Tuning an antibody Fv against a transposase

The target is a transposase, or possibly one domain of it: MNEDGFFNLAGAIILQAVKDYRGALKTLKKYPYSIEANKMKSNVERFFRSRWYSELTNIDGKMLIKKLRDEVK

Its site is mostly helical, mixing hydrophobic side chains with charged ones. The starting Fv is: VH: QVQLVQSGAEVKKPGASVKVSCKASGYNIITSFIQWVRQAPGQGLEWMGEIGPRKGSTEYTENFKDRVTMTRDTSTSTVYMELSSLRSEDTAVYYCARSPPGPRYMGVMDVWGQGTLVTVSS VL: DIQMTQSPSSLSASVGDRVTITCGASENINIYLNWYQQKPGKAPKLLIYGADNLEDGVPSRFSGSGSGTDFTLTISSLQPEDFATYYCQNVYSTPLTFGQGTKVEIK

Co-folded model of the target and the binder:
Amino acid sequence: MNEDGFFNLAGAIILQAVKDYRGALKTLKKYPYSIEANKMKSNVERFFRSRWYSELTNIDGKMLIKKLRDEVK
Amino acid sequence: QVQLVQSGAEVKKPGASVKVSCKASGYNIITSFIQWVRQAPGQGLEWMGEIGPRKGSTEYTENFKDRVTMTRDTSTSTVYMELSSLRSEDTAVYYCARSPPGPRYMGVMDVWGQGTLVTVSS
Amino acid sequence: DIQMTQSPSSLSASVGDRVTITCGASENINIYLNWYQQKPGKAPKLLIYGADNLEDGVPSRFSGSGSGTDFTLTISSLQPEDFATYYCQNVYSTPLTFGQGTKVEIK
């Protein structure tokens, strides 16, 4: 896989995580005790804070969490 | 169809080094972490470390950090683990395993190589 | 480092028995625990990830439960092919430590 192909794949993984995180946050606003939405929120936040995420991108994961939380306010 | 195929068994003397290869097929190795786990005869599993997909960053356990080096060759879809200053207690089967990147699969070892026996004897 | 302690170290059971293996973590690992099966001479095989998610292709007689520090693998009706050693694994943080294993013998 060339470098362009890798960036597309890395971008797809991150964008899916962003989509899932937005969905979880929206659900938790209405249903704060949702087991599945809380699990998704935890999984995605752990991922964004991890060395594993930093392998995929140089975008700051902590700043991304803050931005996405602010969207739902 | 996704496979990790490791290099063959090796016999080494104390003080030597060994370099075990782990070749991925059916997927592109730059899309996953590769974990290394060893198992001494009759013993449990011991995590040695990992190498990342894109940047190739590594993390090793304290026990191995001074003796282990993990590298990769993306053109051949192969990861290498080199262990130096071998001792008899390093006799073990060495496994590589894949961890897909993503929030649900961090640390999950879903595909394992067949293992490489390394025997260290005088 | 997070220590993982399995109990029992070994057990013998009959075909059809319900088998329970426990895994304790030295600190809270949330749900970030996997279970593996290893048959003699073979590489480990993933059974369960994230404490309770059954890996595709694993028989439904296997299930996992727990969170925090206490986790359980259950085989609801033991089969002859379930003779193996079972390992839990911390995946909360590195090092990704394993339990010492539980050997299941069928009699």
């Amino acid at each position: 896989m060339n470098e362009d192909g890798f960036f597309n794949l890395a971008g797809a993984i991150i964008l899916q995580a962003v989509k899932d995180y937005r969905g979880a946050l929206k659900t938790l606003k209405k249903y704060p005790y949702s087991i599945e939405a809380n699990k998704m929120k935890s999984n995605v936040e752990r991922f964004f804070r991890s060395r594993w995420y930093s392998e995929l991108t140089n975008i700051d994961g902590k700043m991304l969490i803050k931005k996405l939380r602010d969207e739902v306010k | 169809q996704v496979q990790l195929v490791q290099s063959g068994a090796e016999v080494k003397k104390p003080g030597a080094s060994v370099k075990v290869s782990c070749k991925a097929s059916g997927y592109n190795i730059i899309t996953s972490f590769i974990q290394w786990v060893r198992q001494a005869p009759g013993q449990g599993l011991e995590w040695m470390g990992e190498i990342g997909p894109r940047k190739g960053s590594t993390e090793y356990t304290e026990n191995f950090k001074d003796r282990v080096t993990m590298t990769r060759d993306t053109s051949t879809s192969t990861v290498y683990m080199e262990l130096s200053s071998l001792r008899s207690e390093d006799t073990a089967v060495y496994y590589c395993a894949r961890s897909p990147p993503g929030p649900r699969y961090m640390g999950v070892m879903d595909v394992w190589g067949q293992g490489t026996l390394v025997t260290v004897s005088s | 480092d997070i220590q993982m302690t399995q109990s029992p170290s070994s057990l013998s059971a009959s075909v059809g028995d319900r088998v329970t293996i426990t895994c304790g973590a030295s600190e809270n690992i949330n749900i970030y625990l996997n279970w593996y099966q290893q048959k003699p001479g073979k590489a480990p095989k993933l059974l369960i990830y994230g404490a309770d998610n059954l890996e595709d292709g694993v028989p439904s007689r296997f299930s996992g439960s727990g969170s925090g520090t206490d986790f359980t693998l259950t085989i609801s009706s033991l089969q002859p092919e379930d003779f193996a050693t079972y390992y839990c694994q911390n995946v909360y943080s590195t090092p990704l430590t394993f339990g010492q294993g539980t050997k299941v013998e069928i009699k």

H: and L: mark the binder's heavy and light chains, each numbered sequentially, and unprefixed residues belong to the target. Every structure and binding outcome here is computed, and nothing is measured.

At the start, CDR-H1 rests on Met1, Phe6 and Leu9, while CDR-H2 hydrogen-bonds around Glu55. CDR-H3 covers Ile13, Val44, Phe47 and Trp52, and the light chain meets Lys39, Asn43 and Arg46.

1. H:Pro100→Asn + H:Tyr105→Phe + H:Gly107→Leu is predicted to reduce binding relative to the starting design, which remains the incumbent. In CDR-H3, H:Pro100 and H:Gly107 only graze Trp52, and H:Tyr105 has no consistent partner. The candidate cannot be placed reliably, so contacts cannot explain the loss. Replacing proline and glycine may disturb the loop's shape, though no mutation is isolated.

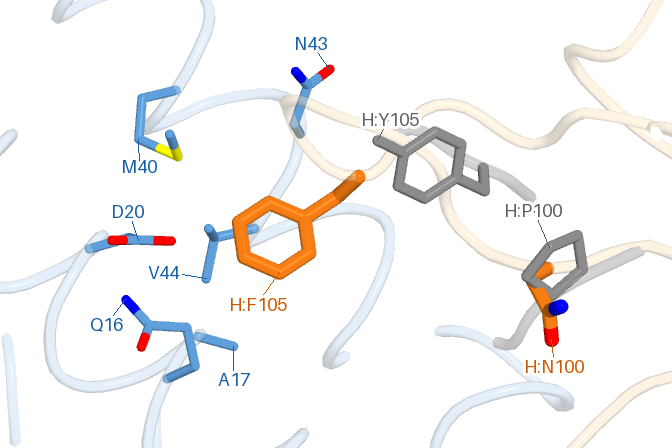
H:Tyr105→Phe and H:Pro100→Asn are overlaid on the earlier pose, with old side chains gray, new ones orange, and target residues including Ala17, Asn43 and Val44 blue. Throughout, dashed lines are the polar contacts of just the one model drawn; a bond that most other predictions lack is treated as absent in the text.

2. The L:Thr94→Leu candidate: no predicted gain, no loss. In CDR-L3, leucine brushes Arg51 and Trp52, which threonine does not reliably reach. Meanwhile H:Glu59 trades its Arg51 salt bridge for packing and H:Met106 leaves Ser50, perhaps cancelling any benefit. Threonine stays.

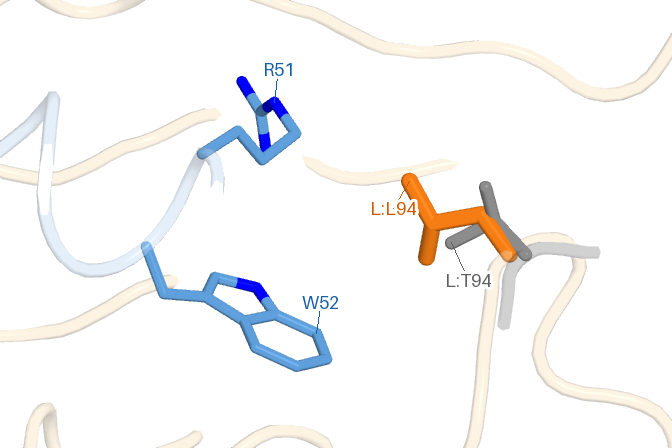
L:Thr94→Leu is shown with target Arg51 and Trp52.

3. H:Tyr105→Arg is expected to make the binder neither tighter nor looser than the incumbent. Neither side chain holds a target contact, so the added charge apparently has nothing to pair with. Tyrosine stays.

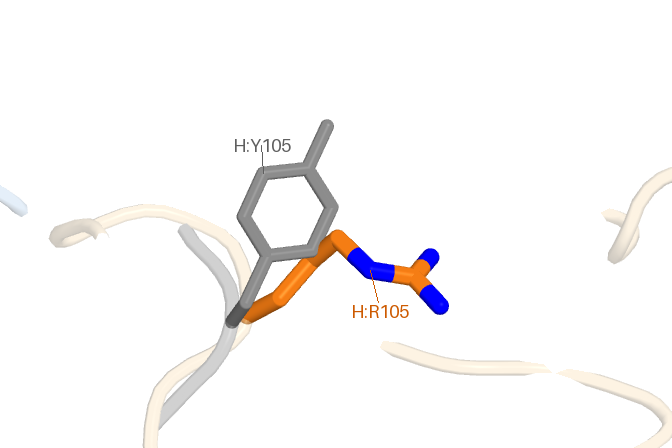
H:Tyr105→Arg is shown, with no target residue near enough to draw.

4. What L:Tyr92→His does to predicted binding is essentially nothing. Both rings only skim Arg46 from CDR-L3, which suggests that little depends on ring chemistry here. The incumbent stands.

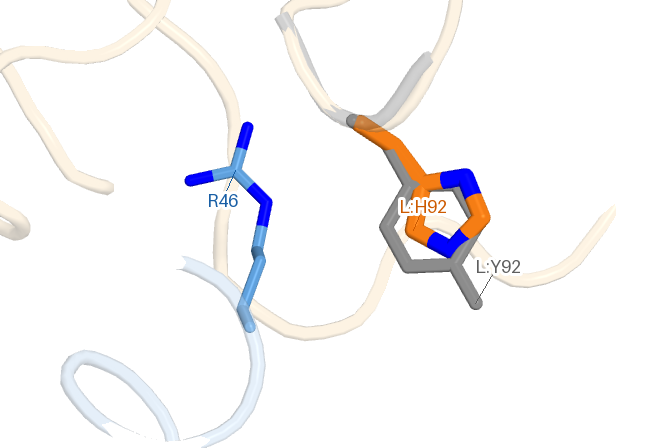
L:Tyr92→His appears beside target Arg46.

5. The H:Ile30→Ala candidate: level with the incumbent in computed binding, and not adopted. Isoleucine in CDR-H1 lies against Met1 and Phe6, whereas alanine scarcely reaches Phe6. That hydrophobic contact seems to contribute little.

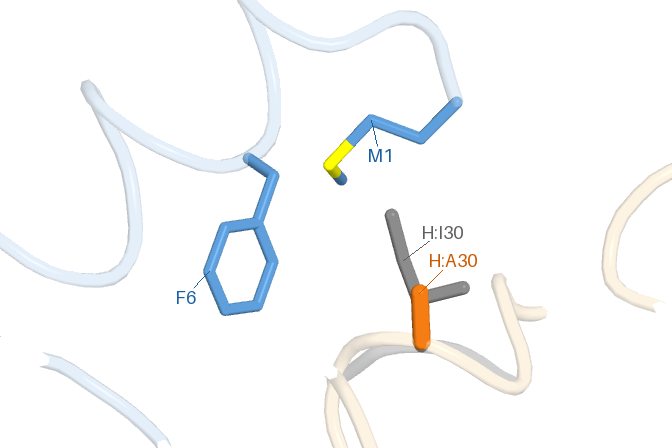
H:Ile30→Ala is shown with target Met1 and Phe6.

6. H:Ser57→Glu + H:Pro103→Thr + H:Tyr105→Arg leaves predicted affinity about where it was. In CDR-H2, serine's hydrogen bonds to Arg51 and Glu55 give way to a backbone bond to Arg51 and a negative charge near Glu55. Other contacts with Ser54 and Glu55 disappear, while hydrogen bonds to Arg46 and Ser42 form, possibly compensating. Threonine preserves proline's packing against Asn43, Val44 and Phe47. None of these mutations is kept.

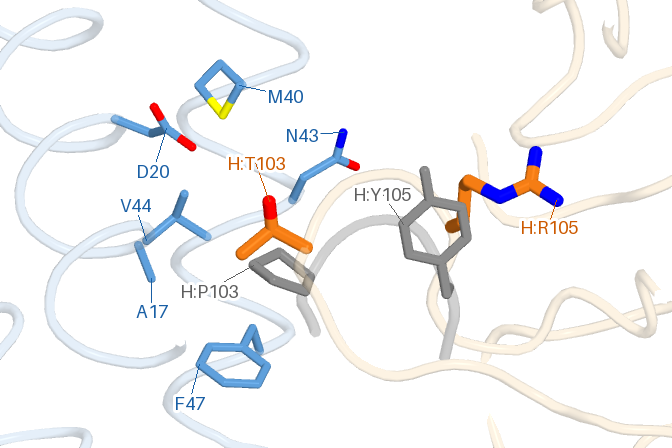
H:Pro103→Thr and H:Tyr105→Arg appear with target residues including Ala17, Asn43, Val44 and Phe47.

7. What H:Tyr27→Ala does to predicted binding is improve it, making this candidate the incumbent. Neither residue at this CDR-H1 position engages the target steadily, but nearby H:Thr31 gains packing against Phe6 and Leu56. Removing the bulky ring plausibly lets the loop settle onto that hydrophobic surface.

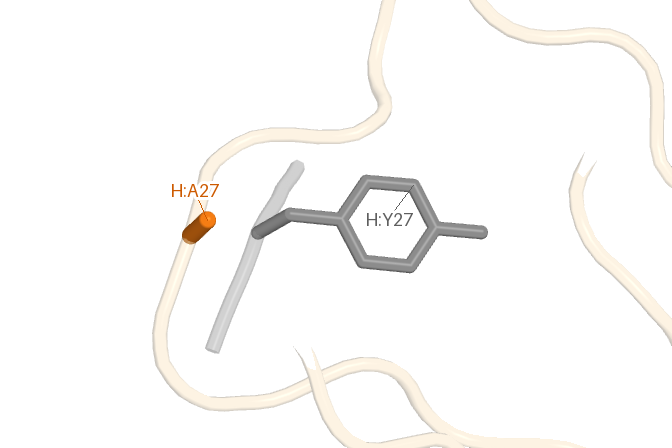
H:Tyr27→Ala is shown, with no target residue within drawing range.

8. The H:Pro103→Ile candidate: drop it, as it is predicted to bind far worse. In the incumbent, this CDR-H3 proline nestles against Ala17, Asn43, Val44 and Phe47. Isoleucine loses Val44, and H:Thr31 comes away from Ile13 and Leu56. Threonine, also branched, is tolerated in candidate 6, albeit with other mutations, so the likelier problem is extra bulk shifting the binder.

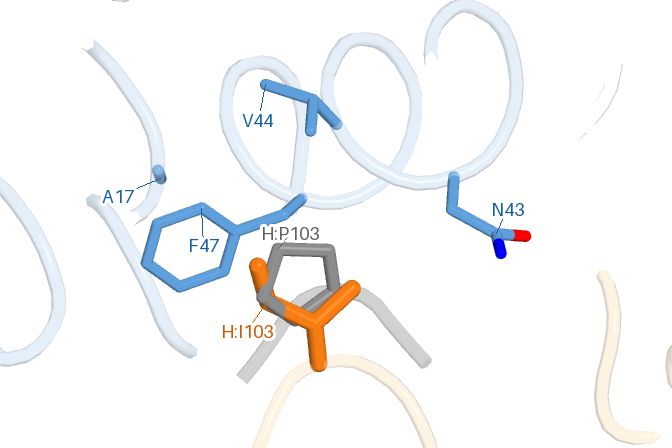
H:Pro103→Ile is shown among target Ala17, Asn43, Val44 and Phe47.

9. H:Glu50→Tyr + H:Arg54→Leu + H:Tyr105→Trp is modelled as neither tighter nor looser. In CDR-H2, tyrosine exchanges the Arg51 salt bridge for packing against Trp52. Leucine keeps Phe6 and the backbone bond to Glu55, swapping Phe7 for Leu56. H:Trp105, like the incumbent's tyrosine, merely brushes Trp52. The new contacts may just offset the losses, which include H:Thr31 packing and the H:Ser57 bond to Arg51. The incumbent stands.

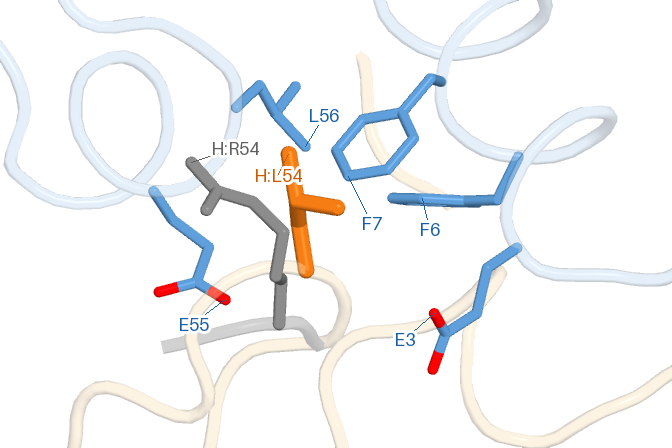
H:Arg54→Leu appears with target Glu3, Phe6, Phe7, Glu55 and Leu56.

10. The computed effect of L:Ile31→Phe is to improve binding, and it joins the incumbent. Isoleucine in CDR-L1 hardly reaches Lys39 and Asn43, while phenylalanine lies against both and Ser42. The broad ring probably covers this helix face better, since even polar residues offer carbon atoms for packing. H:Glu50 also gains packing against Arg51.

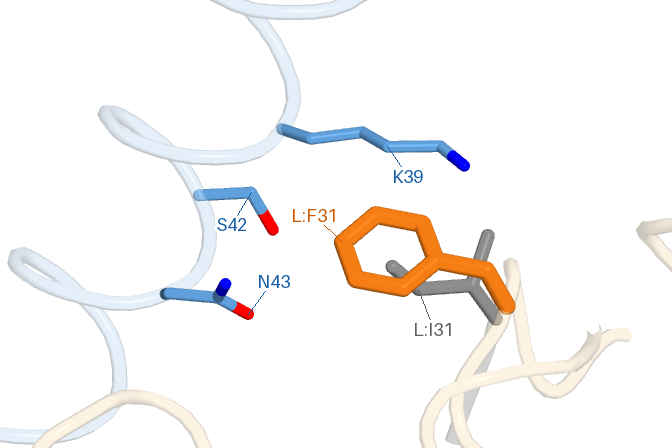
L:Ile31→Phe is shown with target Lys39, Ser42 and Asn43.

11. The H:Asn28→Thr candidate: nothing gained or lost in predicted binding. Asparagine in CDR-H1 grazes Met1 and Leu9, and threonine grazes only Leu9. Such marginal contacts probably matter little, and the mutation is set aside.

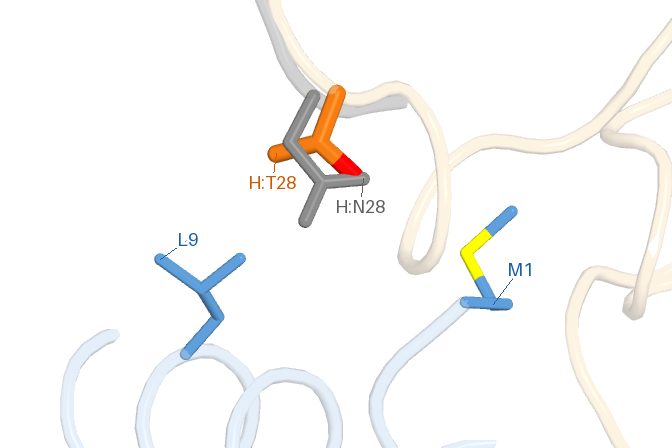
H:Asn28→Thr appears beside target Met1 and Leu9.

12. L:Asp52→Ser is expected to bind about as tightly as the incumbent. The CDR-L2 salt bridge to Lys39 becomes a hydrogen bond, suggesting that a neutral polar partner serves this lysine about equally well. Aspartate stays.

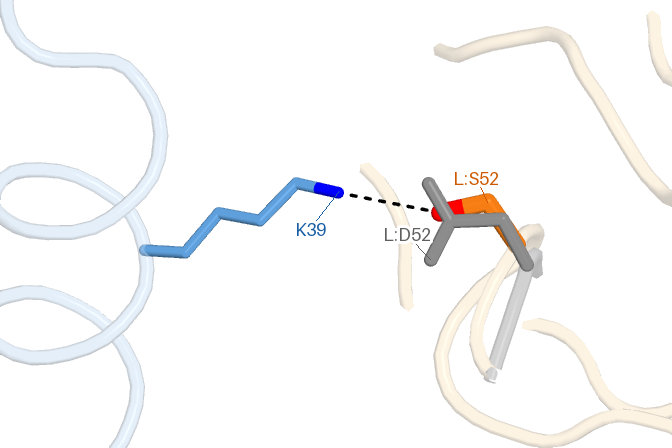
L:Asp52→Ser is shown with target Lys39.

13. H:Gly102→Asp does essentially nothing to modelled binding. Glycine in CDR-H3 lightly touches Ile13 and Phe47, and aspartate makes no lasting contact. Its charge may simply avoid that hydrophobic surface. Glycine stays.

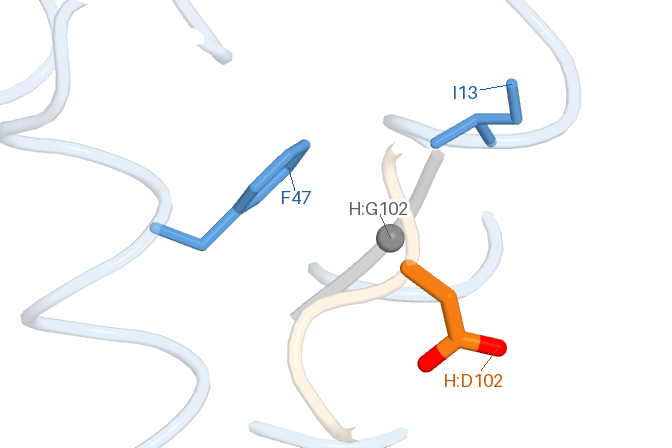
H:Gly102→Asp appears with target Ile13 and Phe47.

14. The H:Asn28→Thr + H:Pro53→Val + H:Met106→Ile candidate: a keeper, predicted to bind better, with all three carried forward. H:Thr28 now rests against Met1 as H:Ile30 releases Met1 and Leu9. In CDR-H2, valine loses proline's Phe6 contact and only skims Glu55, against which H:Ser57 now packs. In CDR-H3, isoleucine retains Arg46, Phe47 and Trp52 but gives up Ser50. A less flexible side chain there, or an adjusted CDR-H2, might help. H:Asn28→Thr alone is neutral, but neither other mutation is isolated, so the credit belongs to the set.

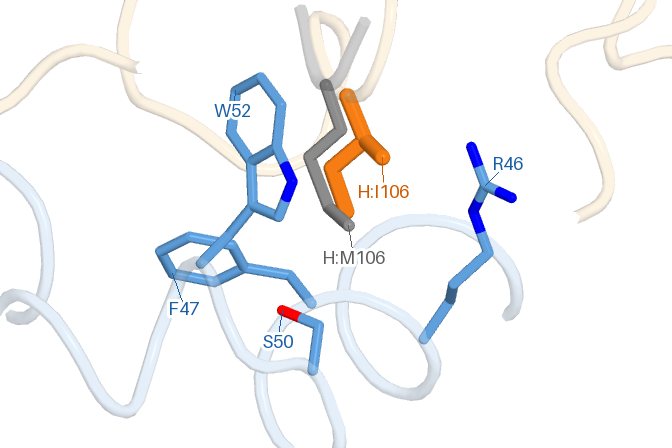
H:Met106→Ile is shown with target Arg46, Phe47, Ser50 and Trp52.

15. L:Tyr92→Phe is predicted neither to tighten nor to loosen binding. Both residues hydrogen-bond to Arg46 through the backbone, so the hydroxyl appears dispensable, consistent with the earlier histidine result. L:Tyr32 adds a bond to the Ser42 backbone without evident benefit. The incumbent stands.

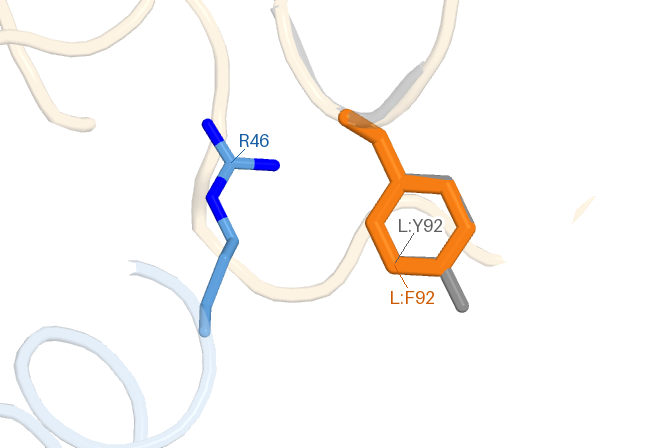
L:Tyr92→Phe appears beside target Arg46.

The best design overall is candidate 14, predicted to bind far better than the start, with a confidently modelled interface. It carries H:Tyr27→Ala + H:Asn28→Thr + H:Pro53→Val + H:Met106→Ile + L:Ile31→Phe.

Its sequence is: VH: QVQLVQSGAEVKKPGASVKVSCKASGATIITSFIQWVRQAPGQGLEWMGEIGVRKGSTEYTENFKDRVTMTRDTSTSTVYMELSSLRSEDTAVYYCARSPPGPRYIGVMDVWGQGTLVTVSS VL: DIQMTQSPSSLSASVGDRVTITCGASENINFYLNWYQQKPGKAPKLLIYGADNLEDGVPSRFSGSGSGTDFTLTISSLQPEDFATYYCQNVYSTPLTFGQGTKVEIK

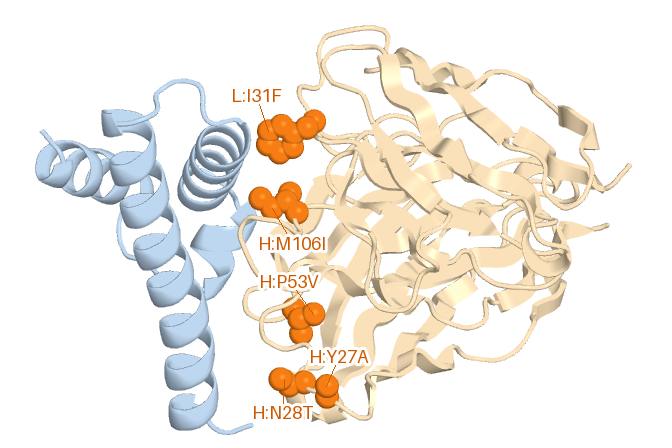
The whole final complex shows the target in pale blue, the binder in pale orange, and side chains differing from the start as orange spheres.

For this target, the predictions favor compact packing from CDR-H3: H:Pro103 against Ala17, Val44 and Phe47, and an aliphatic residue at H:106 against Phe47 and Trp52. They also favor an aromatic ring at L:31 over Lys39, Ser42 and Asn43, and a small residue at H:27, which seems to help H:Thr31 reach Phe6 and Leu56.

The modelled polar contacts rely heavily on backbone hydrogen bonds, from CDR-H2 to Glu55 and from CDR-L3 to Arg46. Acidic residues at H:50 and L:52 pair with Arg51 and Lys39, though neither charge appears essential. The predictions argue against extra bulk at H:103 and against replacing H:Pro100 and H:Gly107 together, and they show no return from the substitutions tried at H:105 or L:92.